Student: The target is a YqcC family protein from Pseudomonadota: MRHREEIILQITDAIEGELRRLELWELHTPAPEALLSEQPFCFDTLTFTQWLQWIFLVRVRKTITNGLPLPTRSDIHPLAEHVFADLDFDSAALLKSIKRFDRAISQSPDDTGSP

The starting binder is a nanobody: QVQLVESGGGLVQAGGSLRLSCAASGRTFSLNAMGWFRQAQGKEREFVATIRLSDDTTYYTNSVKGRFTISRDDATNTVYLQMNSLKPEDTAIYYCAASTSKNMQFPWDLDIYNYWGQGTQVTVSS

The two are predicted to dock like this:
Amino acid sequence: MRHREEIILQITDAIEGELRRLELWELHTPAPEALLSEQPFCFDTLTFTQWLQWIFLVRVRKTITNGLPLPTRSDIHPLAEHVFADLDFDSAALLKSIKRFDRAISQSPDDTGSP
Amino acid sequence: QVQLVESGGGLVQAGGSLRLSCAASGRTFSLNAMGWFRQAQGKEREFVATIRLSDDTTYYTNSVKGRFTISRDDATNTVYLQMNSLKPEDTAIYYCAASTSKNMQFPWDLDIYNYWGQGTQVTVSS
């Protein structure tokens, strides 16, 4: 596994940890059709934290473990800031982890200091 | 609706090259991506490569990076897969696929592809 991919997996673990700490981690999956939205972030069928848990974390981890292409751009942090602005919970660490993810993805795959 | 027709498959020795073509017809203006998947005997269909039609961004599975190149010709609605340095493990039926989804964060996800070709066999002998 490449160093950049290791960092991204660590960031996904941090995001999961914050979702669990904030009691936003769900035990039961949403309806299958909710997971098949063609809209960005499944905004018509899922809450943003449901999208993080059931789409984003699952697919990022599968991407890395199966040698699949990661996204070349990521701008999740601006949406997260907007969504969390009106919510009354301690979102700072979750927002920081999301920003770290966006930065790690937007780096060139070859710019991570490999071999 | 969209119809996809693959061509260019065949038998080739290891180290050789093949170029696959996929011609799209019908309501092609609705497409956002076209790509290639493959299925070896006894295995599940797997992602090979996709090109996003809006900006020509390309995506490859790691095992083909540096050997395969996806490209397209807008005038003919045709997508190509140039396969170089072929290995026996590249032996599979290669399927062209096309997507109307604007959600391309995970281009390997089979569920975003609405249209599929019949497939073309590629066999790489040692």
């Amino acid at each position: 596994m490449r160093h950049r991919e290791e960092i991204i997996l660590q960031i996904t673990d941090a995001i999961e940890g914050e979702l669990r700490r904030l009691e936003l981690w769900e035990l039961h999956t949403p309806a299958p059709e909710a997971l098949l939205s063609e809209q960005p972030f499944c905004f018509d069928t899922l809450t943003f934290t449901q999208w993080l848990q059931w789409i984003f974390l699952v697919r990022v981890r599968k991407t890395i473990t199966n040698g699949l292409p990661l996204p070349t751009r990521s701008d999740i942090h601006p949406l997260a800031e907007h969504v969390f602005a009106d919510l009354d919970f301690d979102s700072a660490a979750l927002l920081k982890s999301i920003k770290r993810f966006d930065r790690a993805i937007s780096q060139s795959p070859d710019d991570t200091g490999s071999p | 609706q969209v119809q996809l027709v693959e061509s260019g498959g065949g038998l080739v020795q290891a180290g050789g090259s093949l170029r696959l073509s996929c011609a799209a017809s019908g309501r092609t203006f609705s497409l956002n991506a076209m790509g290639w998947f493959r299925q070896a005997q006894g295995k599940e269909r797997e992602f090979v490569a996709t090109i996003r039609l809006s900006d020509d961004t390309t995506y490859y599975t790691n095992s083909v990076k540096g050997r395969f190149t996806i490209s397209r010709d807008d005038a003919t609605n045709t997508v190509y897969l140039q396969m170089n340095s072929l290995k026996p493990e590249d032996t599979a039926i290669y399927y062209c696929a096309a997507s109307t989804s604007k959600n391309m964060q995970f281009p390997w996800d089979l569920d975003i592809y609405n249209y599929w070709g019949q497939g073309t066999q590629v066999t790489v002998s040692s």

Where do they meet?

Tutor: Numbering each chain sequentially, the binder's CDR3 loop lies against the target helix carrying Arg59, Val60, Lys62 and Thr63. Binder Phe47, Tyr59 and Asn62 meet the adjoining target loop at Gly67 to Pro69. All structures, gains, losses and neutral effects here are computed, not measured.

Student: What does Asp109Glu in CDR3 do?

Tutor: Predicted affinity holds about level, so the parent stays. The longer side chain moves its salt bridge from target Arg59 to Lys62, and the binder shifts, apparently trading one charge pair for a comparable one.

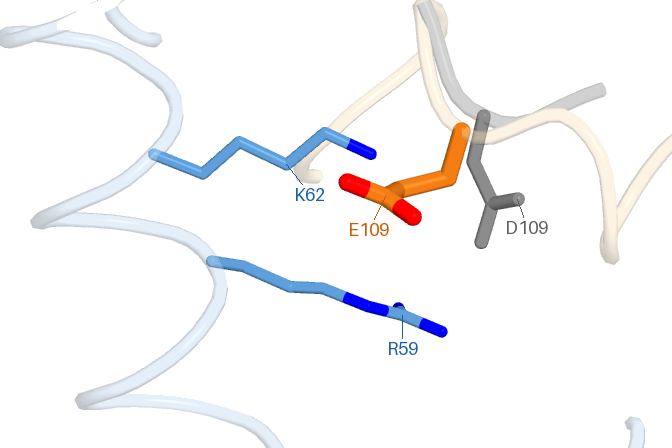
Asp109Glu beside target Arg59 and Lys62, with the old side chain gray, the new one orange and target residues blue. Only one of the repeated predictions is pictured each time, with dashes for its possible hydrogen bonds; only those that persist from model to model count as bonds in the text.

Student: And Tyr59His+Phe106Met+Asn114Asp, spanning CDR2 and CDR3?

Tutor: That is a predicted loss. In the parent, Tyr59 rests on target Pro69, Phe106 covers target Arg59 and Val60, and Asn114 grazes target Glu38. The variant cannot be placed reliably, and no single change can be blamed.

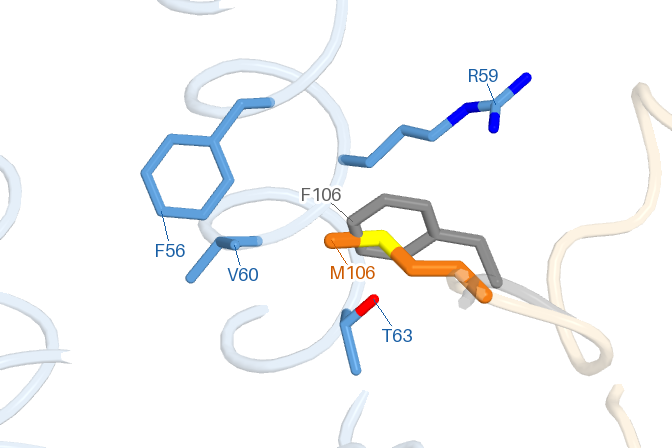
Phe106Met near target Phe56, Arg59, Val60 and Thr63.

Student: What about Trp108Met in CDR3?

Tutor: It is predicted to boost binding and becomes the parent. Tryptophan spans the target's helix and loop, hydrogen-bonding to Thr63. Methionine keeps target Leu68 and reaches Pro71, while binder Tyr59 gains a hydrogen bond to target Thr72. The flexible chain may let the binder settle against that loop.

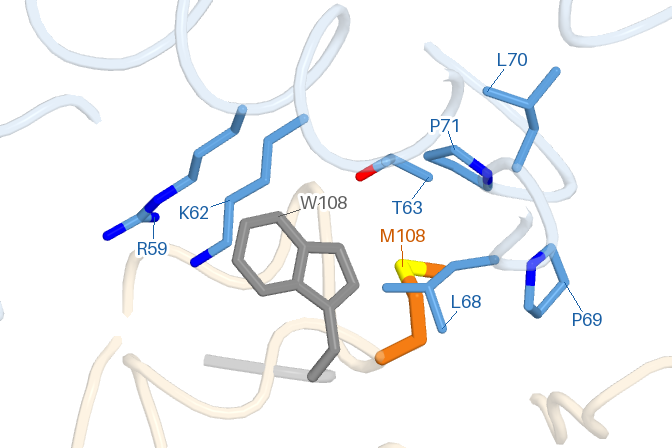
Trp108Met with target Thr63, Leu68, Pro69 and Pro71.

Student: How does Ile112Trp, also in CDR3, fare?

Tutor: Predicted affinity falls sharply. Isoleucine only brushes target Arg59. The bulky ring may not fit, but there is no dependable structure to confirm that.

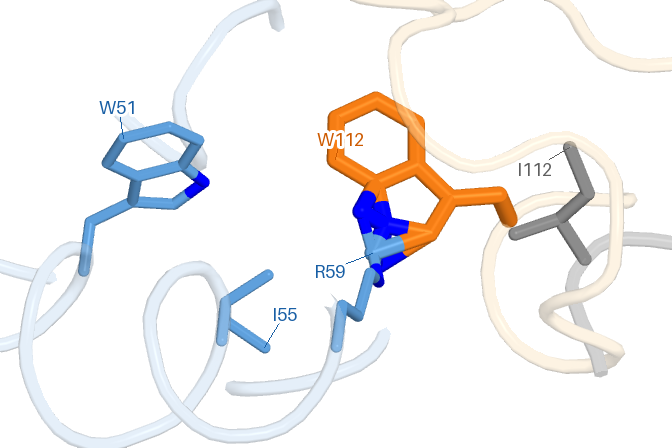
Ile112Trp near target Trp51, Ile55 and Arg59.

Student: And Asn103Val in the same loop?

Tutor: The calculation strongly disfavors it. Asparagine hydrogen-bonds to the target backbone at Ser37, Gln39 and Phe41. The variant's placement is uncertain, but valine's side chain cannot make those bonds, which probably matters.

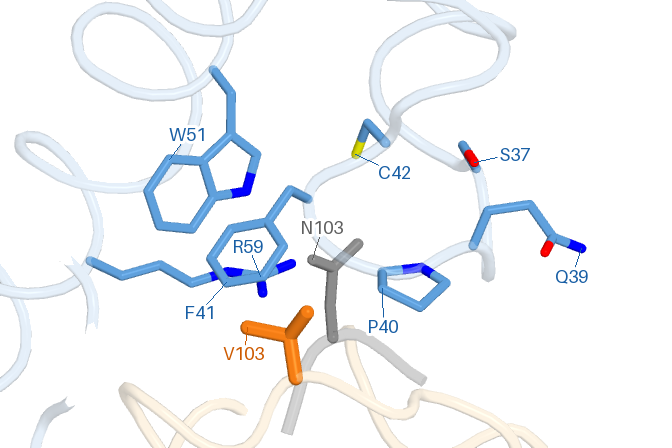
Asn103Val overlaid on the parent's pose, near target Ser37, Gln39 and Phe41.

Student: What comes of Thr58Asp+Thr100Ala+Asn103Asp?

Tutor: The set is expected to reduce affinity. Binder position 58, in CDR2, has no lasting contact either way. In CDR3, Ala100 loses threonine's hydrogen bond to target Glu38, and Asp103 exchanges the backbone bonds for a salt bridge with target Arg59. The bond to target Thr72 also goes. The new charge pair seems insufficient compensation.

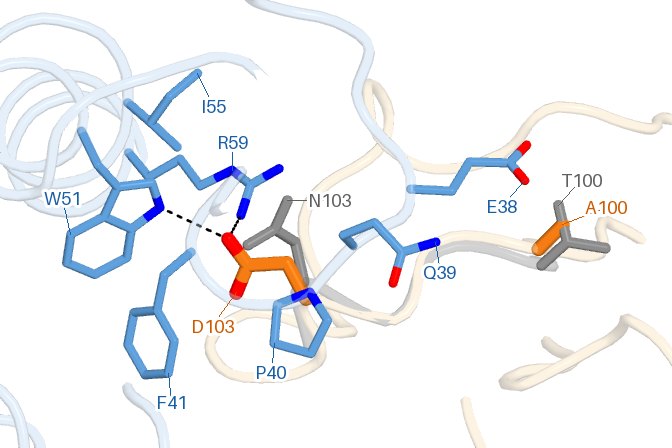
Asn103Asp and Thr100Ala with target Glu38, Gln39, Phe41 and Arg59.

Student: What about Phe106Tyr?

Tutor: It is predicted to diminish binding. Phenylalanine nestles among target Phe56, Arg59, Val60 and Pro71. With tyrosine, the binder sits differently and the ring keeps only Arg59. This largely nonpolar patch probably accommodates a hydroxyl poorly.

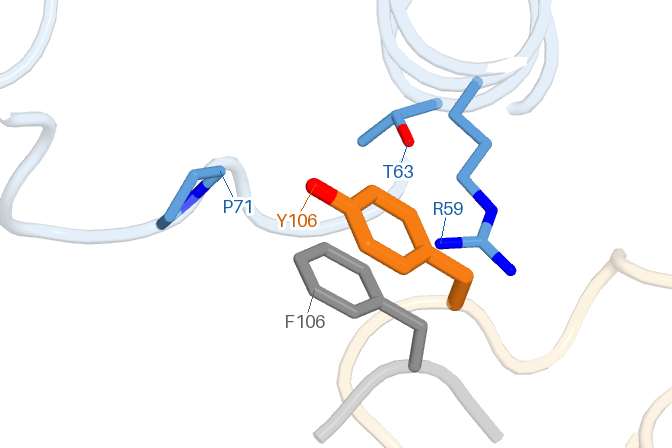
Phe106Tyr near target Arg59, Thr63 and Pro71, with the parent overlaid on the new pose.

Student: And Tyr59Phe?

Tutor: That brings a large predicted loss. Tyrosine lies against target Pro71 and Thr72 and hydrogen-bonds to the latter. No reliable arrangement emerges with phenylalanine, which lacks only the hydroxyl, suggesting that the bond is important.

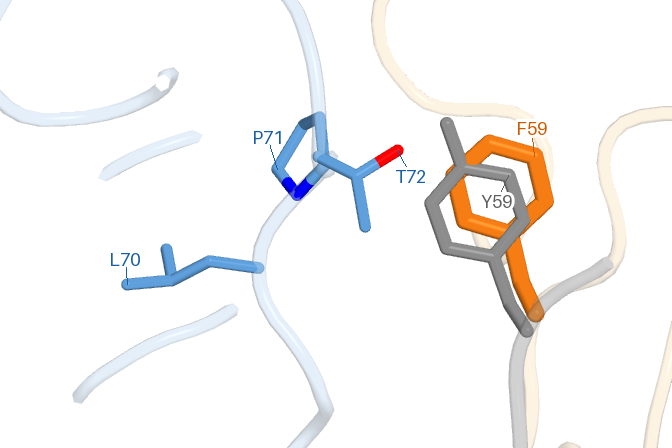
Tyr59Phe beside target Leu70, Pro71 and Thr72.

Student: How does the round with Phe106Leu+Asn114Asp go?

Tutor: Predicted affinity falls steeply, and the placement is unresolved. Leucine may fill the patch around target Val60 less well than a ring, while Asp114 could bring negative charge near target Glu38. Their effects cannot be separated.

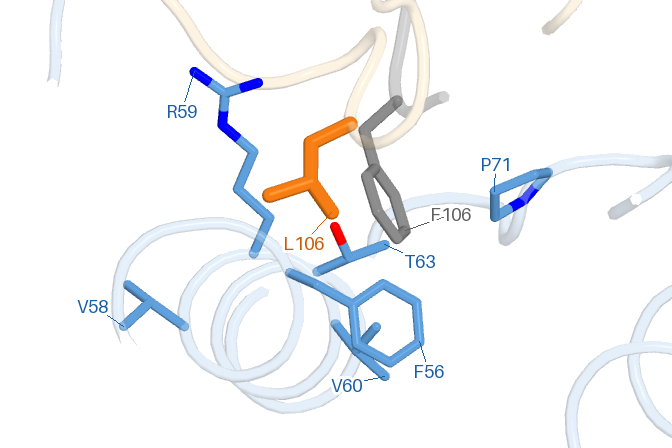
Phe106Leu overlaid on the parent's pose, near target Phe56, Arg59, Val60 and Pro71.

Student: What does Met108Ile do?

Tutor: It is strongly disfavored by the calculation. Methionine touches target Leu68 and Pro71. Isoleucine is also nonpolar but branches near the backbone, so shape may be the problem, though its contacts cannot be assigned.

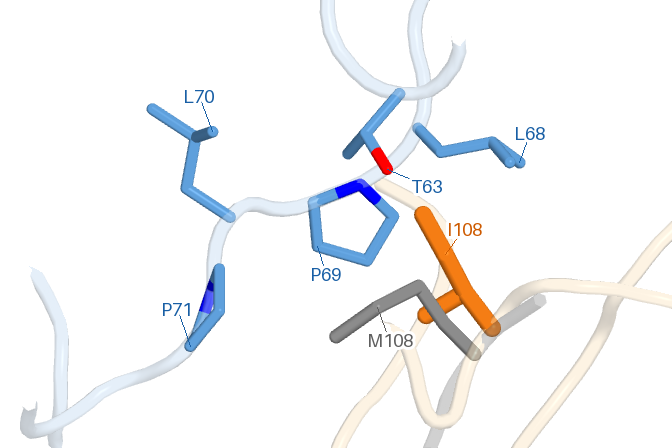
Met108Ile overlaid on the parent's pose, near target Leu68, Pro69 and Pro71.

Student: And Gln105Met+Phe106Ile+Asp111Arg, all in CDR3?

Tutor: Together they give a large predicted loss, with no trustworthy model of the complex. The binder gives up the Phe106 ring, and a positive side chain replaces Asp111, which pairs with target Lys62. Either could contribute.

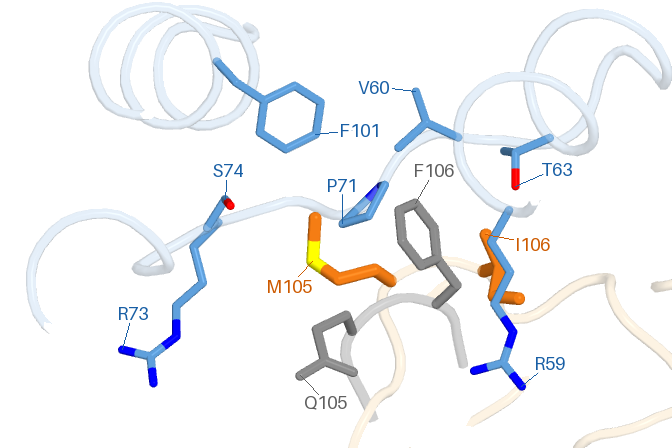
Phe106Ile and Gln105Met overlaid on the parent's pose, near target Val60, Pro71 and Phe101.

Student: What about Gln105Met alone?

Tutor: Predicted affinity rises, making this the parent. Glutamine only skims target Phe41, Trp51 and Pro71, whereas methionine settles among target Phe56, Pro71, Ile76 and Phe101. A flexible nonpolar chain plausibly suits this hydrophobic pocket. The previous round's loss therefore probably comes from one or both companion changes.

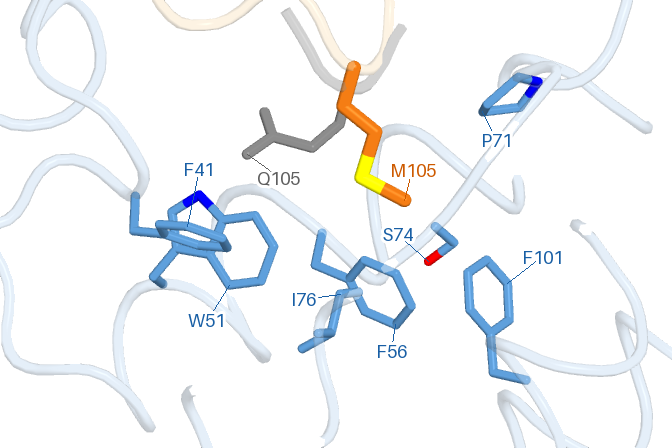
Gln105Met among target Phe56, Pro71, Ile76 and Phe101.

Student: How does Asn103Phe fare?

Tutor: It is expected to reduce affinity greatly. The ring contacts target Pro40, Phe41 and Trp51 but forfeits asparagine's hydrogen bonds to the backbone. Nonpolar contact appears to be a poor substitute here.

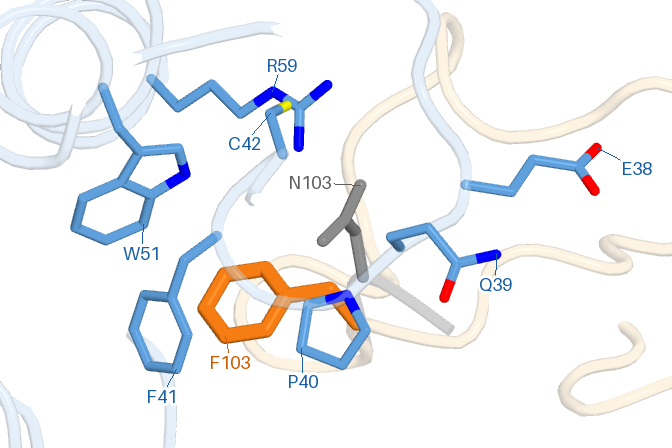
Asn103Phe beside target Pro40, Phe41 and Trp51.

Student: And Asn103Phe+Pro107Val?

Tutor: This too is a large predicted loss. Binder Pro107, in CDR3, has no consistent target contact, and the variant has no clear placement. The missing asparagine bonds remain the likely cause.

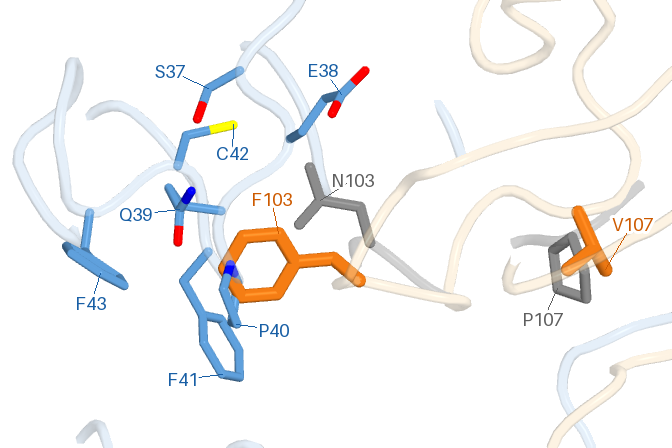
Asn103Phe+Pro107Val overlaid on the parent's pose, near target Ser37 through Phe43.

Student: What happens with Met108Trp+Asp109Glu+Asp111Ser?

Tutor: The combination is favored by the calculation and becomes the parent. Trp108 again spans target Arg59, Lys62, Leu68 and Pro69 and hydrogen-bonds to Thr63. Glu109 keeps the salt bridge with target Arg59, and Ser111, like the aspartate in its parent, makes only glancing contact. As the binder shifts, its framework Thr61 and Asn62 form new bonds to the backbone of target Gly67, while its Thr100 loses the bond to target Glu38. Tryptophan's value may depend on its neighbors, but this round isolates no change.

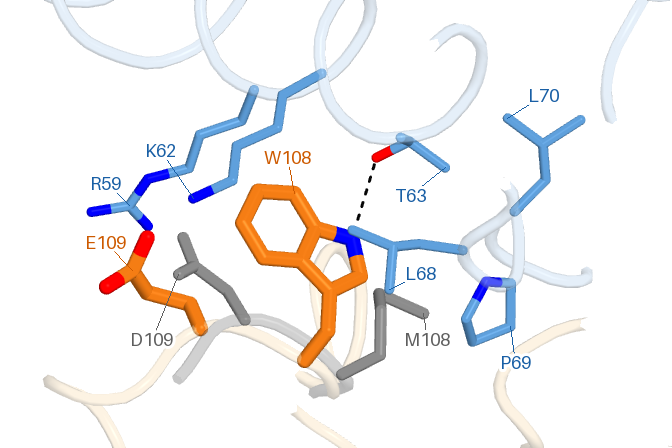
Met108Trp and Asp109Glu with target Arg59, Lys62, Thr63 and Leu68.

Student: And Ser101Arg+Pro107Val in CDR3?

Tutor: The pair is expected to enhance affinity and is carried forward. Serine has no stable contact, whereas Arg101 lies against target Glu38. Their opposite charges may help, although no salt bridge is modelled. Val107, like proline, merely grazes target Pro69. Binder Tyr59 also regains its bond to target Thr72. Neither change can take sole credit.

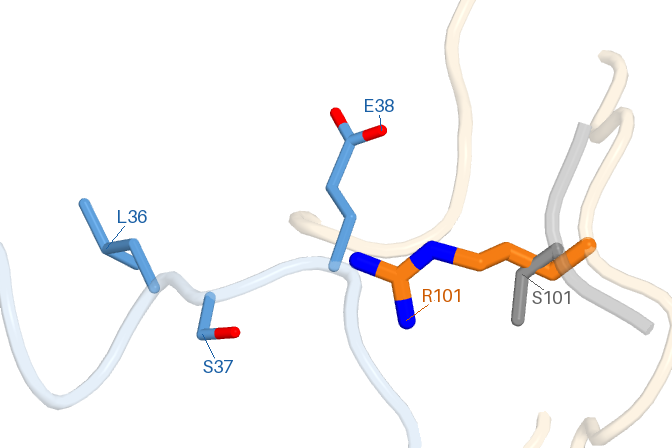
Ser101Arg near target Leu36, Ser37 and Glu38.

Student: Which design is best overall?

Tutor: That one, with a large predicted gain over the start and a confidently modelled interface. It carries Ser101Arg+Gln105Met+Pro107Val+Asp109Glu+Asp111Ser: QVQLVESGGGLVQAGGSLRLSCAASGRTFSLNAMGWFRQAQGKEREFVATIRLSDDTTYYTNSVKGRFTISRDDATNTVYLQMNSLKPEDTAIYYCAASTRKNMMFVWELSIYNYWGQGTQVTVSS

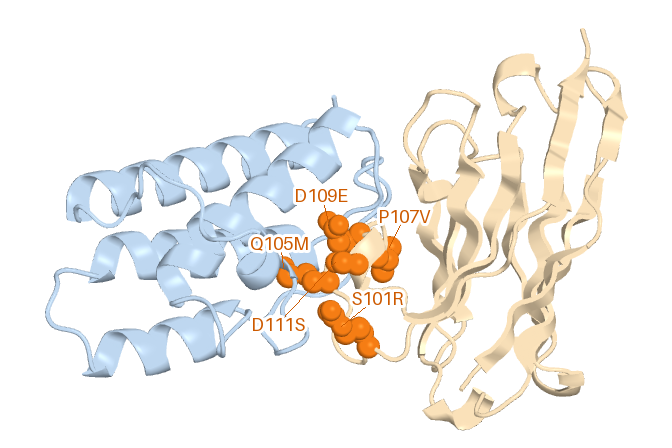
The final complex, with the target pale blue, the binder pale orange and side chains differing from the start as orange spheres.

Student: So what does this target want from a binder?

Tutor: The predictions favor a hydrophobic center in CDR3: Met105 in the pocket of target Phe56, Pro71, Ile76 and Phe101, and Phe106 against target Arg59 and Val60. Binder position 108 suits methionine or tryptophan, depending on context, over target Leu68, which framework Phe47 also covers.

Around that center, they favor specific polar partners: binder Tyr59 for target Thr72, binder Asn62 for target Gly67, an acid at 109 for target Arg59, and possibly arginine at 101 for target Glu38. They also favor keeping binder Asn103, since every variant replacing it fares worse, although it is not among the final design's main contacts.

The binder changes to avoid are removing the hydroxyl at 59 or adding one at 106, nonpolar residues at 103, isoleucine at 108 and tryptophan at 112. Nonaromatic residues at 106 also look unfavorable, though they appear only alongside other changes.